Researcher: The surface this nanobody covers is a mostly helical patch on a HIT domain-containing protein from Pseudomonadota, where aromatic side chains lie among charged ones.

The target sequence is: MFKLNNRIEQDSFLVKEYNNFQIRIMDVSEVFWVILIPTKINLVELSDLDINERNYLLNFIIELGDFLKSKGRYDKTNIGMLGNVVSQLHLHLVLRKKSDPAWPSPVWGYNFKIKIDENSKTNRSNLILQFSKKYLKFYKNKIT

The starting nanobody is: EVQLVESGGGLVQAGGSLRLSCVASGIDKRLGFMAWYRQPPGNERDWVATIALGGPGYADSVKGRFTVSRDNAKNTLYLQMNSLEPEDTATYYCWDGIREIWGQGTLVTVSS

Backbone model:
């Protein structure tokens, strides 16, 4: 049975769970920080997913990043995986501004000071849902 | 700012073919997640076809007859419509799913 890592659960909020993955936002005000967690058990590396699962997640995160960037004044998307602290496979999507406190460094390891408030949590969640509803309709017609 | 302009509509006999074009202006990046919709007279807008990173997808009613494609060098989305039927009569709209922008539409009339 899939179990979300406790640190991920403590540090983030669920936006939506779909058949094969969760979408969450990090509890951080200073950056729009999304994580995707495939919900198949025993995943540590991307190579633990088959080619169709990997391609699906990568296509989704790329196009979600483009969508979110179009909805705000962001300078870059950052997409990555580390797993040195939390080994459970999770993909990061971070919308970056040159004004954010970690710029130009990656957000990993940066000590963010401000937790997300309810208005931002709702707005970020709604943007993610706006995209994912349209995208999953497309993929249901393509991938099944 | 991005604007979408459809062209290529017109009157065609049943069994015929048309190719629709949607030219995007103001693009600073690739076209991305794009789609065709159609609105038959007196009805709601219906999804027809999509092209995204995962490839093309089609509504059941057009599968095998319509092909979506794009030319990134020309910032143009295409819809090749073959074996047209009177039920395909509609205004066809181009949609950018990343920026959530619609074109103004091009009318296709299929006569029997």
């Amino acid at each position: 049975m899939f179990k979300l890592n406790n640190r991920i659960e403590q540090d983030s909020f669920l936006v939506k769970e779909y058949n094969n993955f969760q979408i969450r936002i990090m509890d951080v005000s200073e950056v729009f920080w999304v994580i995707l967690i495939p919900t198949k058990i025993n995943l540590v590396e991307l190579s633990d997913l088959d080619i169709n699962e990997r391609n699906y997640l990568l296509n989704f995160i790329i196009e979600l990043g483009d969508f979110l960037k179009s909805k705000g004044r962001y300078d870059k998307t950052n997409i990555g995986m580390l797993g040195n602290v939390v080994s459970q496979l999770h993909l990061h999507l971070v919308l970056r501004k040159k004004s954010d406190p970690a710029w130009p460094s990656p957000v990993w390891g940066y000590n963010f000071k401000i937790k997300i408030d309810e208005n931002s949590k709702t707005n970020r969640s709604n943007l993610i849902l706006q995209f994912s509803k349209k995208y999953l309709k497309f993929y249901k017609n393509k991938i099944t | 700012e991005v604007q979408l302009v459809e062209s290529g509509g017109g009157l065609v006999q049943a069994g015929g073919s048309l190719r629709l074009s949607c030219v995007a202006s103001g693009i600073d990046k690739r076209l991305g997640f794009m789609a065709w919709y159609r609105q038959p007279p007196g009805n709601e807008r219906d999804w027809v076809a999509t092209i995204a990173l995962g490839g093309p997808g089609y509504a059941d009613s057009v599968k095998g007859r319509f092909t979506v494609s794009r030319d990134n060098a020309k910032n143009t989305l295409y819809l090749q419509m073959n074996s047209l039927e009177p039920e395909d009569t509609a205004t066809y709209y181009c949609w950018d799913g990343i920026r959530e922008i619609w074109g103004q539409g091009t009318l296709v009339t299929v006569s029997s």

How do the two meet?

Modeller: All the structures here are predictions, and each verdict on binding is computed from them, not measured. Numbering runs sequentially along each chain, not by an antibody scheme.

In the binder's CDR1, Arg30 forms a salt bridge with target Asp66, and Phe33 lies against target Phe131, Lys134 and Tyr135. In CDR2, Thr50 meets target Phe138, and Leu53 meets target Asn59, Ile62 and Glu63. CDR3 adds contacts through Trp95, Ile98 and Glu100. Each candidate is compared with the template, meaning the best design so far.

Researcher: What does P56I do in CDR2?

Modeller: It is predicted to be harmless, with no real gain. Pro56 only grazes target Phe138 and Lys142. Isoleucine brings a backbone hydrogen bond to target Thr144, and binder Lys63 reaches target Ile143, but binder Phe33 loses its backbone hydrogen bond to target Glu63. These changes may cancel out, and the template keeps proline.

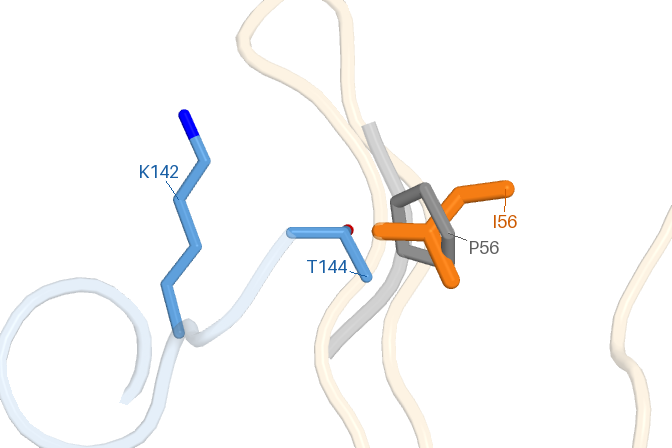
P56I with the old side chain in gray, the new one in orange, and target Lys142 and Thr144 in blue. Each close-up shows one of several predicted models, with close polar atoms joined by dashes; the discussion ignores those that don't recur across predictions.

Researcher: And L53Y, in the same loop?

Modeller: The modelled interface deteriorates sharply. Leucine fits against target Asn59, Ile62 and Glu63, with a backbone hydrogen bond to Glu63. With tyrosine, the binder has no reliable placement, perhaps because the ring is too large for that spot.

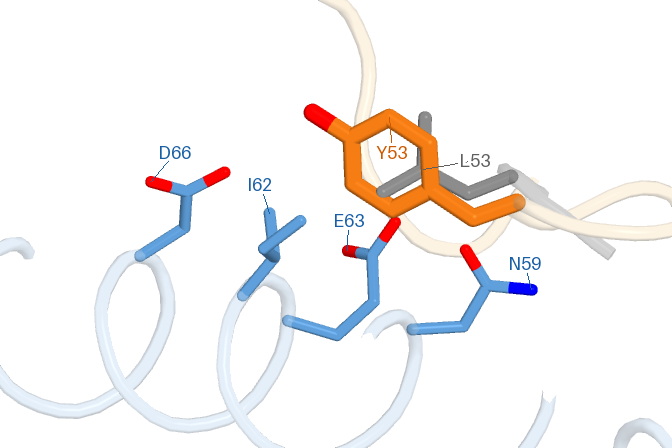
L53Y beside target Asn59, Ile62, Glu63 and Asp66.

Researcher: How does W95R fare in CDR3?

Modeller: It is computed to be very unfavorable. Tryptophan rests against target Lys134, and the arginine variant cannot be positioned with confidence. Replacing a broad ring with a positive charge beside a lysine plausibly costs packing and adds repulsion.

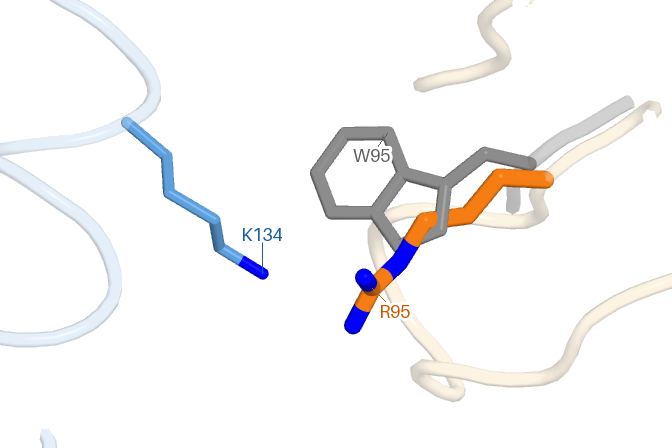
W95R beside target Lys134.

Researcher: What about G32R in CDR1?

Modeller: The modelled interface improves. Glycine merely brushes target Glu63, whereas arginine lies against target Asp66 and forms a salt bridge with it. Binder Ala52 and Gly55 also gain backbone hydrogen bonds to target Tyr139, and Ala52 packs against it. The new contacts seem to outweigh two losses: binder Phe33's bond to target Glu63, and binder Trp47's contact with target Asn141. G32R joins the template.

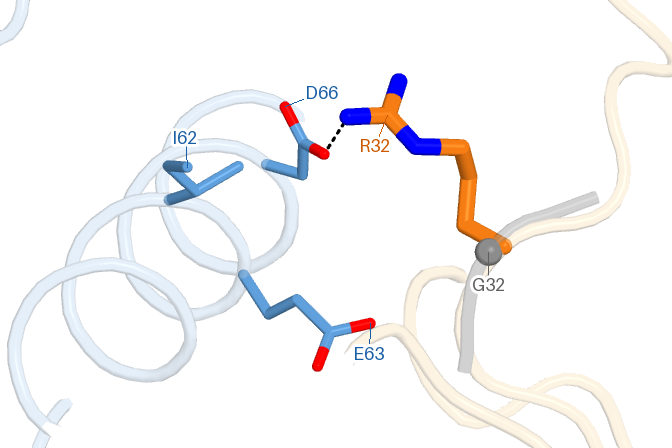
G32R with target Ile62, Glu63 and Asp66.

Researcher: What happens with E100R in CDR3?

Modeller: It is predicted to be very harmful. Glu100 lies against target Phe67, pairs with the charge of target Lys71 and hydrogen-bonds to target Gln130. Arginine leaves the binding arrangement uncertain, as might follow from reversing a charge next to lysine.

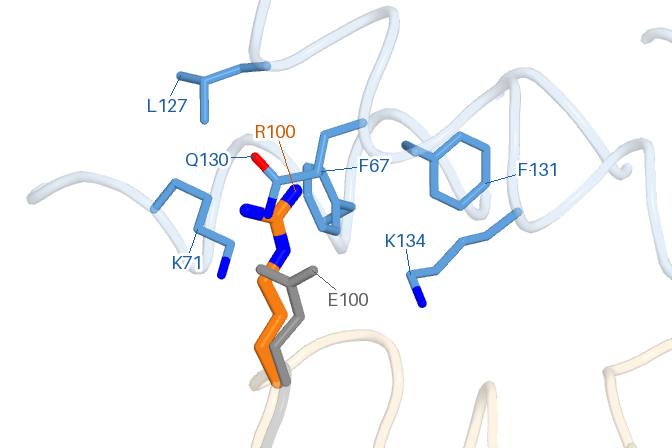
E100R laid onto the earlier design's pose, with target Phe67, Lys71, Gln130 and Lys134 among its neighbors.

Researcher: Back in CDR2, what does L53H give?

Modeller: A large deterioration of the modelled interface. Histidine retains the contacts with target Asn59 and Glu63, including the backbone bond, but loses target Ile62. That suggests the nonpolar contact between leucine and isoleucine matters, and a polar ring replaces it poorly.

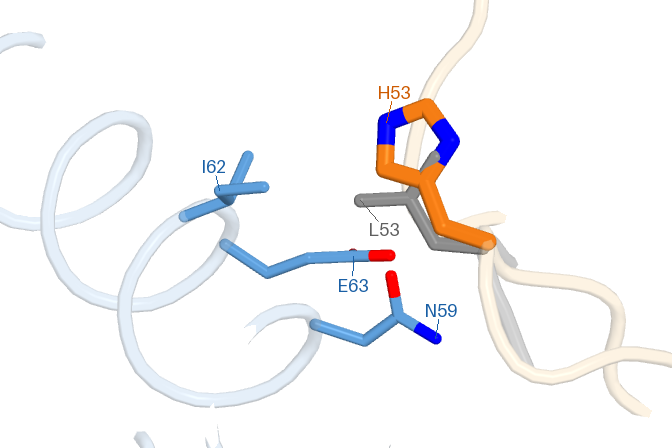
L53H with target Asn59, Ile62 and Glu63.

Researcher: And a neutral amide in CDR3, E100N?

Modeller: That is computed to be strongly unfavorable, and no dependable complex emerges. Asparagine is shorter than glutamate and cannot form the salt bridge with target Lys71, so simply avoiding a positive charge appears insufficient.

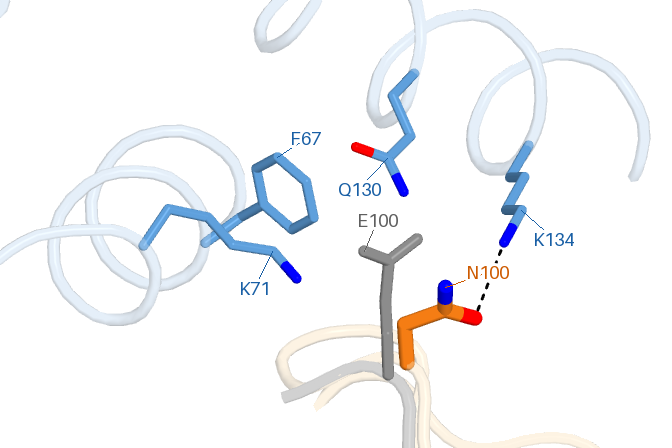
E100N with target Phe67, Lys71, Gln130 and Lys134.

Researcher: What does G54F do in CDR2?

Modeller: It is predicted to be harmful. Glycine makes only glancing contact with target Asn59, Tyr135, Tyr139 and Lys142. Phenylalanine packs against target Asn55, Tyr56, Tyr139 and Lys142, so the contacts alone do not explain the decline. The loop may accommodate the bulk poorly.

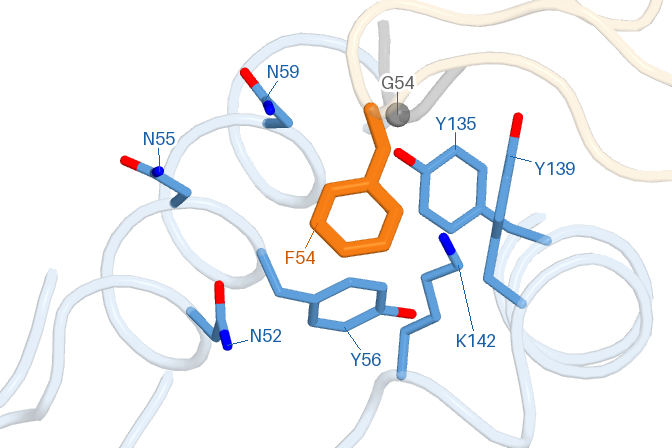
G54F among target residues including Asn55, Tyr56, Tyr139 and Lys142.

Researcher: How about G54A?

Modeller: The modelled interface holds about level. Alanine touches target Tyr139 and makes a backbone hydrogen bond to target Lys142, while binder Glu100 loses its packing against target Lys71. There seems to be room for a methyl group, but the template keeps glycine.

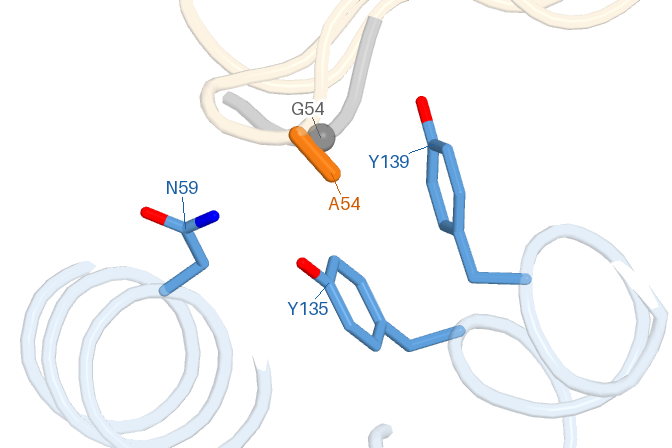
G54A with target Asn59, Tyr135 and Tyr139.

Researcher: What comes of F33V in CDR1?

Modeller: It is computed to be highly unfavorable. Phe33 sits against the target's aromatic cluster of Phe131, Tyr135 and Phe138, while valine meets only target Glu63. Binder Arg32 also loses its salt bridge, and binder Ala52 and Gly55 lose their bonds to target Tyr139. The ring probably helps seat both loops.

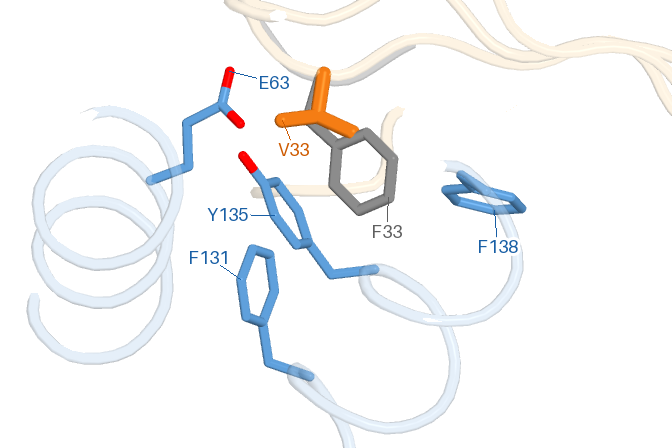
F33V with target Glu63, Phe131, Tyr135 and Phe138.

Researcher: And F33S?

Modeller: The modelled interface deteriorates severely, leaving no trustworthy placement. Serine is small and polar, and presumably cannot cover the three target rings that phenylalanine contacts.

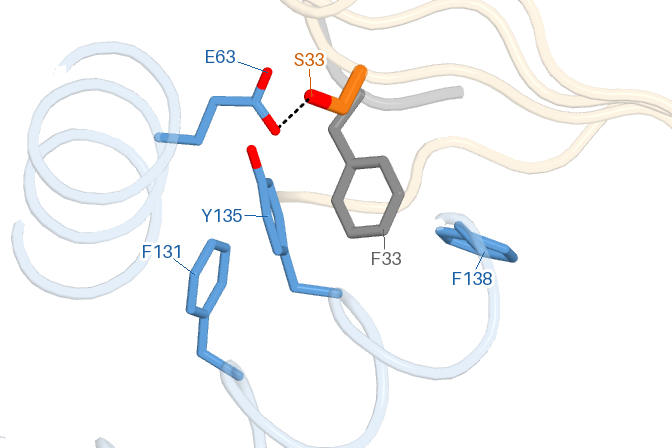
F33S with target Glu63, Phe131, Tyr135 and Phe138.

Researcher: What about G97S in CDR3?

Modeller: This mutation is predicted to be very harmful. Glycine hardly reaches target Phe67, and the serine variant has no convincing docked structure, so contacts explain little. The loop may need glycine's small size or backbone freedom.

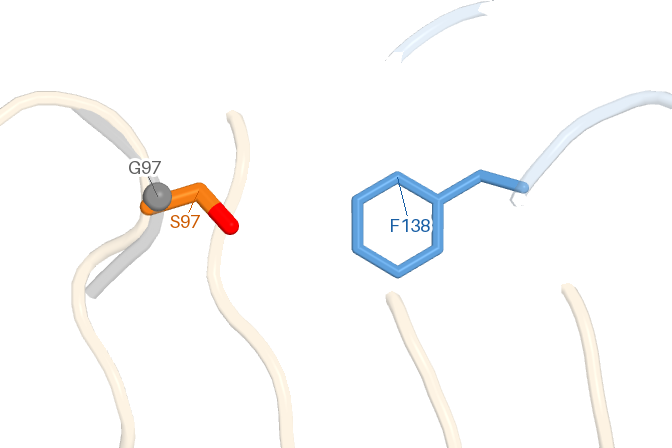
G97S near target Phe138.

Researcher: How does E100L compare with the template?

Modeller: It is computed to be far less favorable. Leucine still lies against target Phe67, Lys71 and Gln130, but the salt bridge and hydrogen bond are gone. Together with the arginine and asparagine candidates, this points to a need for the carboxylate itself.

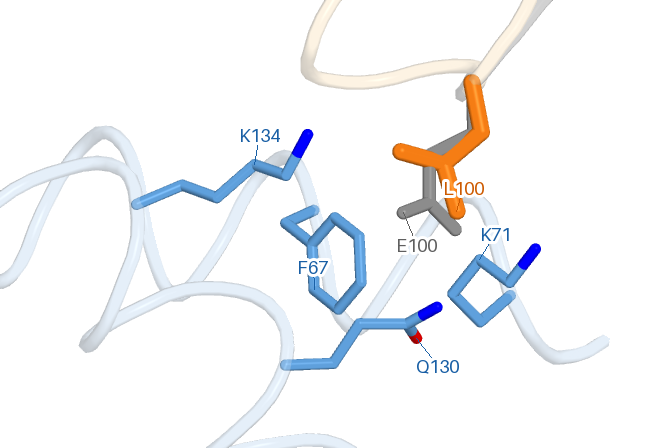
E100L with target Phe67, Lys71, Gln130 and Lys134.

Researcher: What does G57Q do in CDR2?

Modeller: The modelled interface improves greatly. Gly57 has no consistent contact with the target, whereas glutamine reaches target Tyr139 and packs against it. Over in CDR3, binder Gly97 gains a backbone hydrogen bond to target Lys134. Covering more of the tyrosine may steady the whole binder. The template now carries G32R/G57Q.

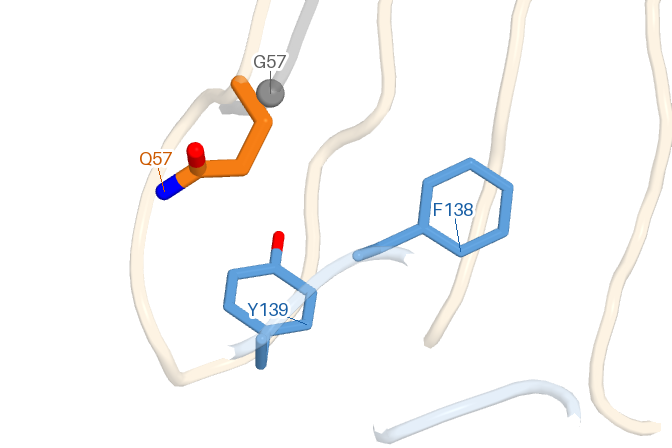
G57Q with target Phe138 and Tyr139.

Researcher: How does L53H behave on this template?

Modeller: It is again predicted to be very harmful. Histidine keeps the packing and backbone bond with target Glu63, but loses both Asn59 and Ile62 of the target. Leucine's shape and nonpolar surface still seem the better match.

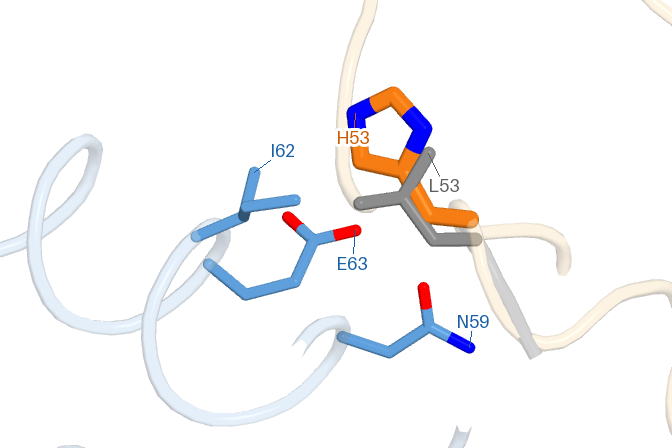
L53H beside target Asn59, Ile62 and Glu63.

Researcher: And G55N, nearby in CDR2?

Modeller: The modelled interface deteriorates steeply. Glycine and asparagine both make the backbone hydrogen bond to target Tyr139, so the contacts give no reason. One possibility is a backbone conformation that glycine adopts more easily.

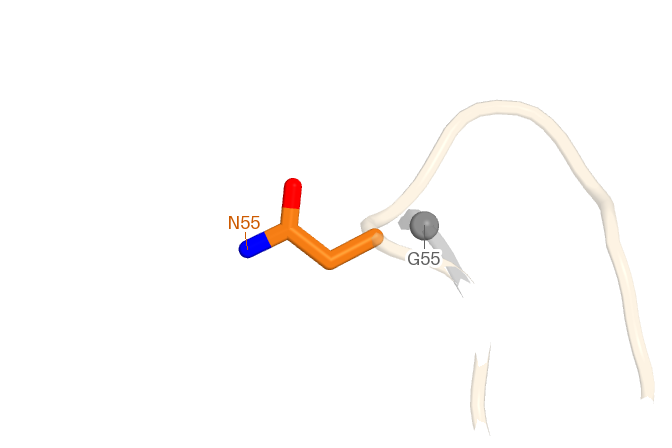
G55N, with no target residue close enough to be drawn.

Researcher: What about T50Y, at the start of CDR2?

Modeller: It is computed to be strongly unfavorable. Threonine touches target Phe138 and Tyr139, and tyrosine keeps only Phe138. Binder Ala52 loses both its bond and its packing with target Tyr139, and binder Phe33 loses target Lys134. The larger ring may push the neighboring surfaces apart.

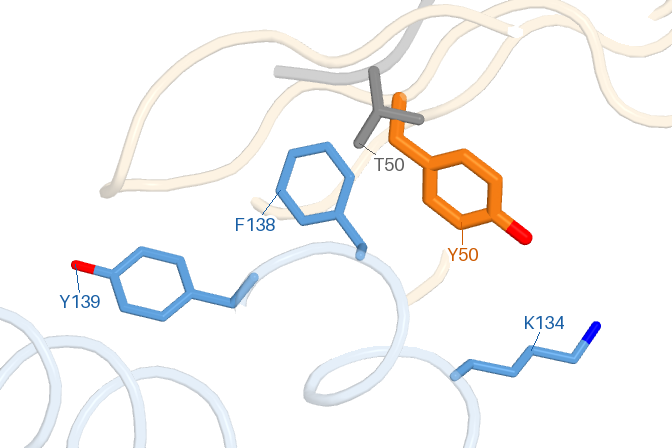
T50Y with target Lys134, Phe138 and Tyr139.

Researcher: And F33V, now with Gln57 in the binder?

Modeller: It is still predicted to be very harmful. Phe33 here contacts target Phe131, Lys134, Tyr135 and Phe138, and with valine the binder's position becomes uncertain. Gln57 apparently cannot make up for the missing ring.

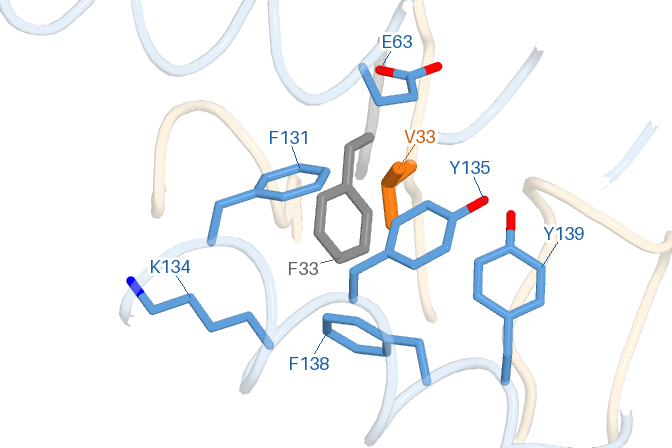
F33V among target residues including Phe131, Lys134, Tyr135 and Phe138.

Researcher: Which design comes out best overall?

Modeller: G32R/G57Q, which is computed to be far more favorable than the start and has a confidently predicted interface.

Its sequence is: EVQLVESGGGLVQAGGSLRLSCVASGIDKRLRFMAWYRQPPGNERDWVATIALGGPQYADSVKGRFTVSRDNAKNTLYLQMNSLEPEDTATYYCWDGIREIWGQGTLVTVSS

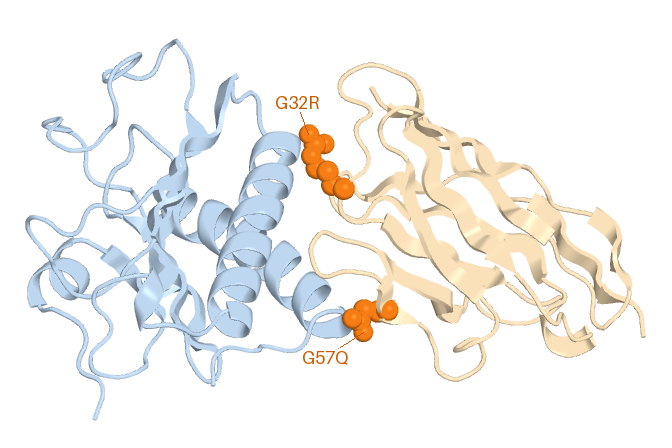
The whole final complex, with the target pale blue, the binder pale orange, and the side chains from G32R/G57Q as orange spheres.

Researcher: So what does this target want from a binder?

Modeller: The predictions favor a nonpolar center with matched charges around it. The binder's Phe33 supplies a ring for target Phe131, Tyr135 and Phe138, its Leu53 an aliphatic side chain for target Ile62, and its Trp95 a broad face for target Lys134. Among the charges, they favor binder Arg32 opposite target Asp66, and binder Glu100 opposite target Lys71 and Lys134. Target Tyr139 is best served by CDR2, with compact Thr50, backbone bonds from Ala52 and Gly55, and the longer reach of Gln57.

On the binder, they argue against shrinking Phe33, putting tyrosine or histidine at 53, placing arginine at 95, or removing the carboxylate at 100. Large rings at 50 and 54 are also disfavored, and Gly55 and Gly97 look best left alone, though each has only one replacement to judge by. Alanine at 54 and isoleucine at 56 are tolerated, with no predicted gain in binding.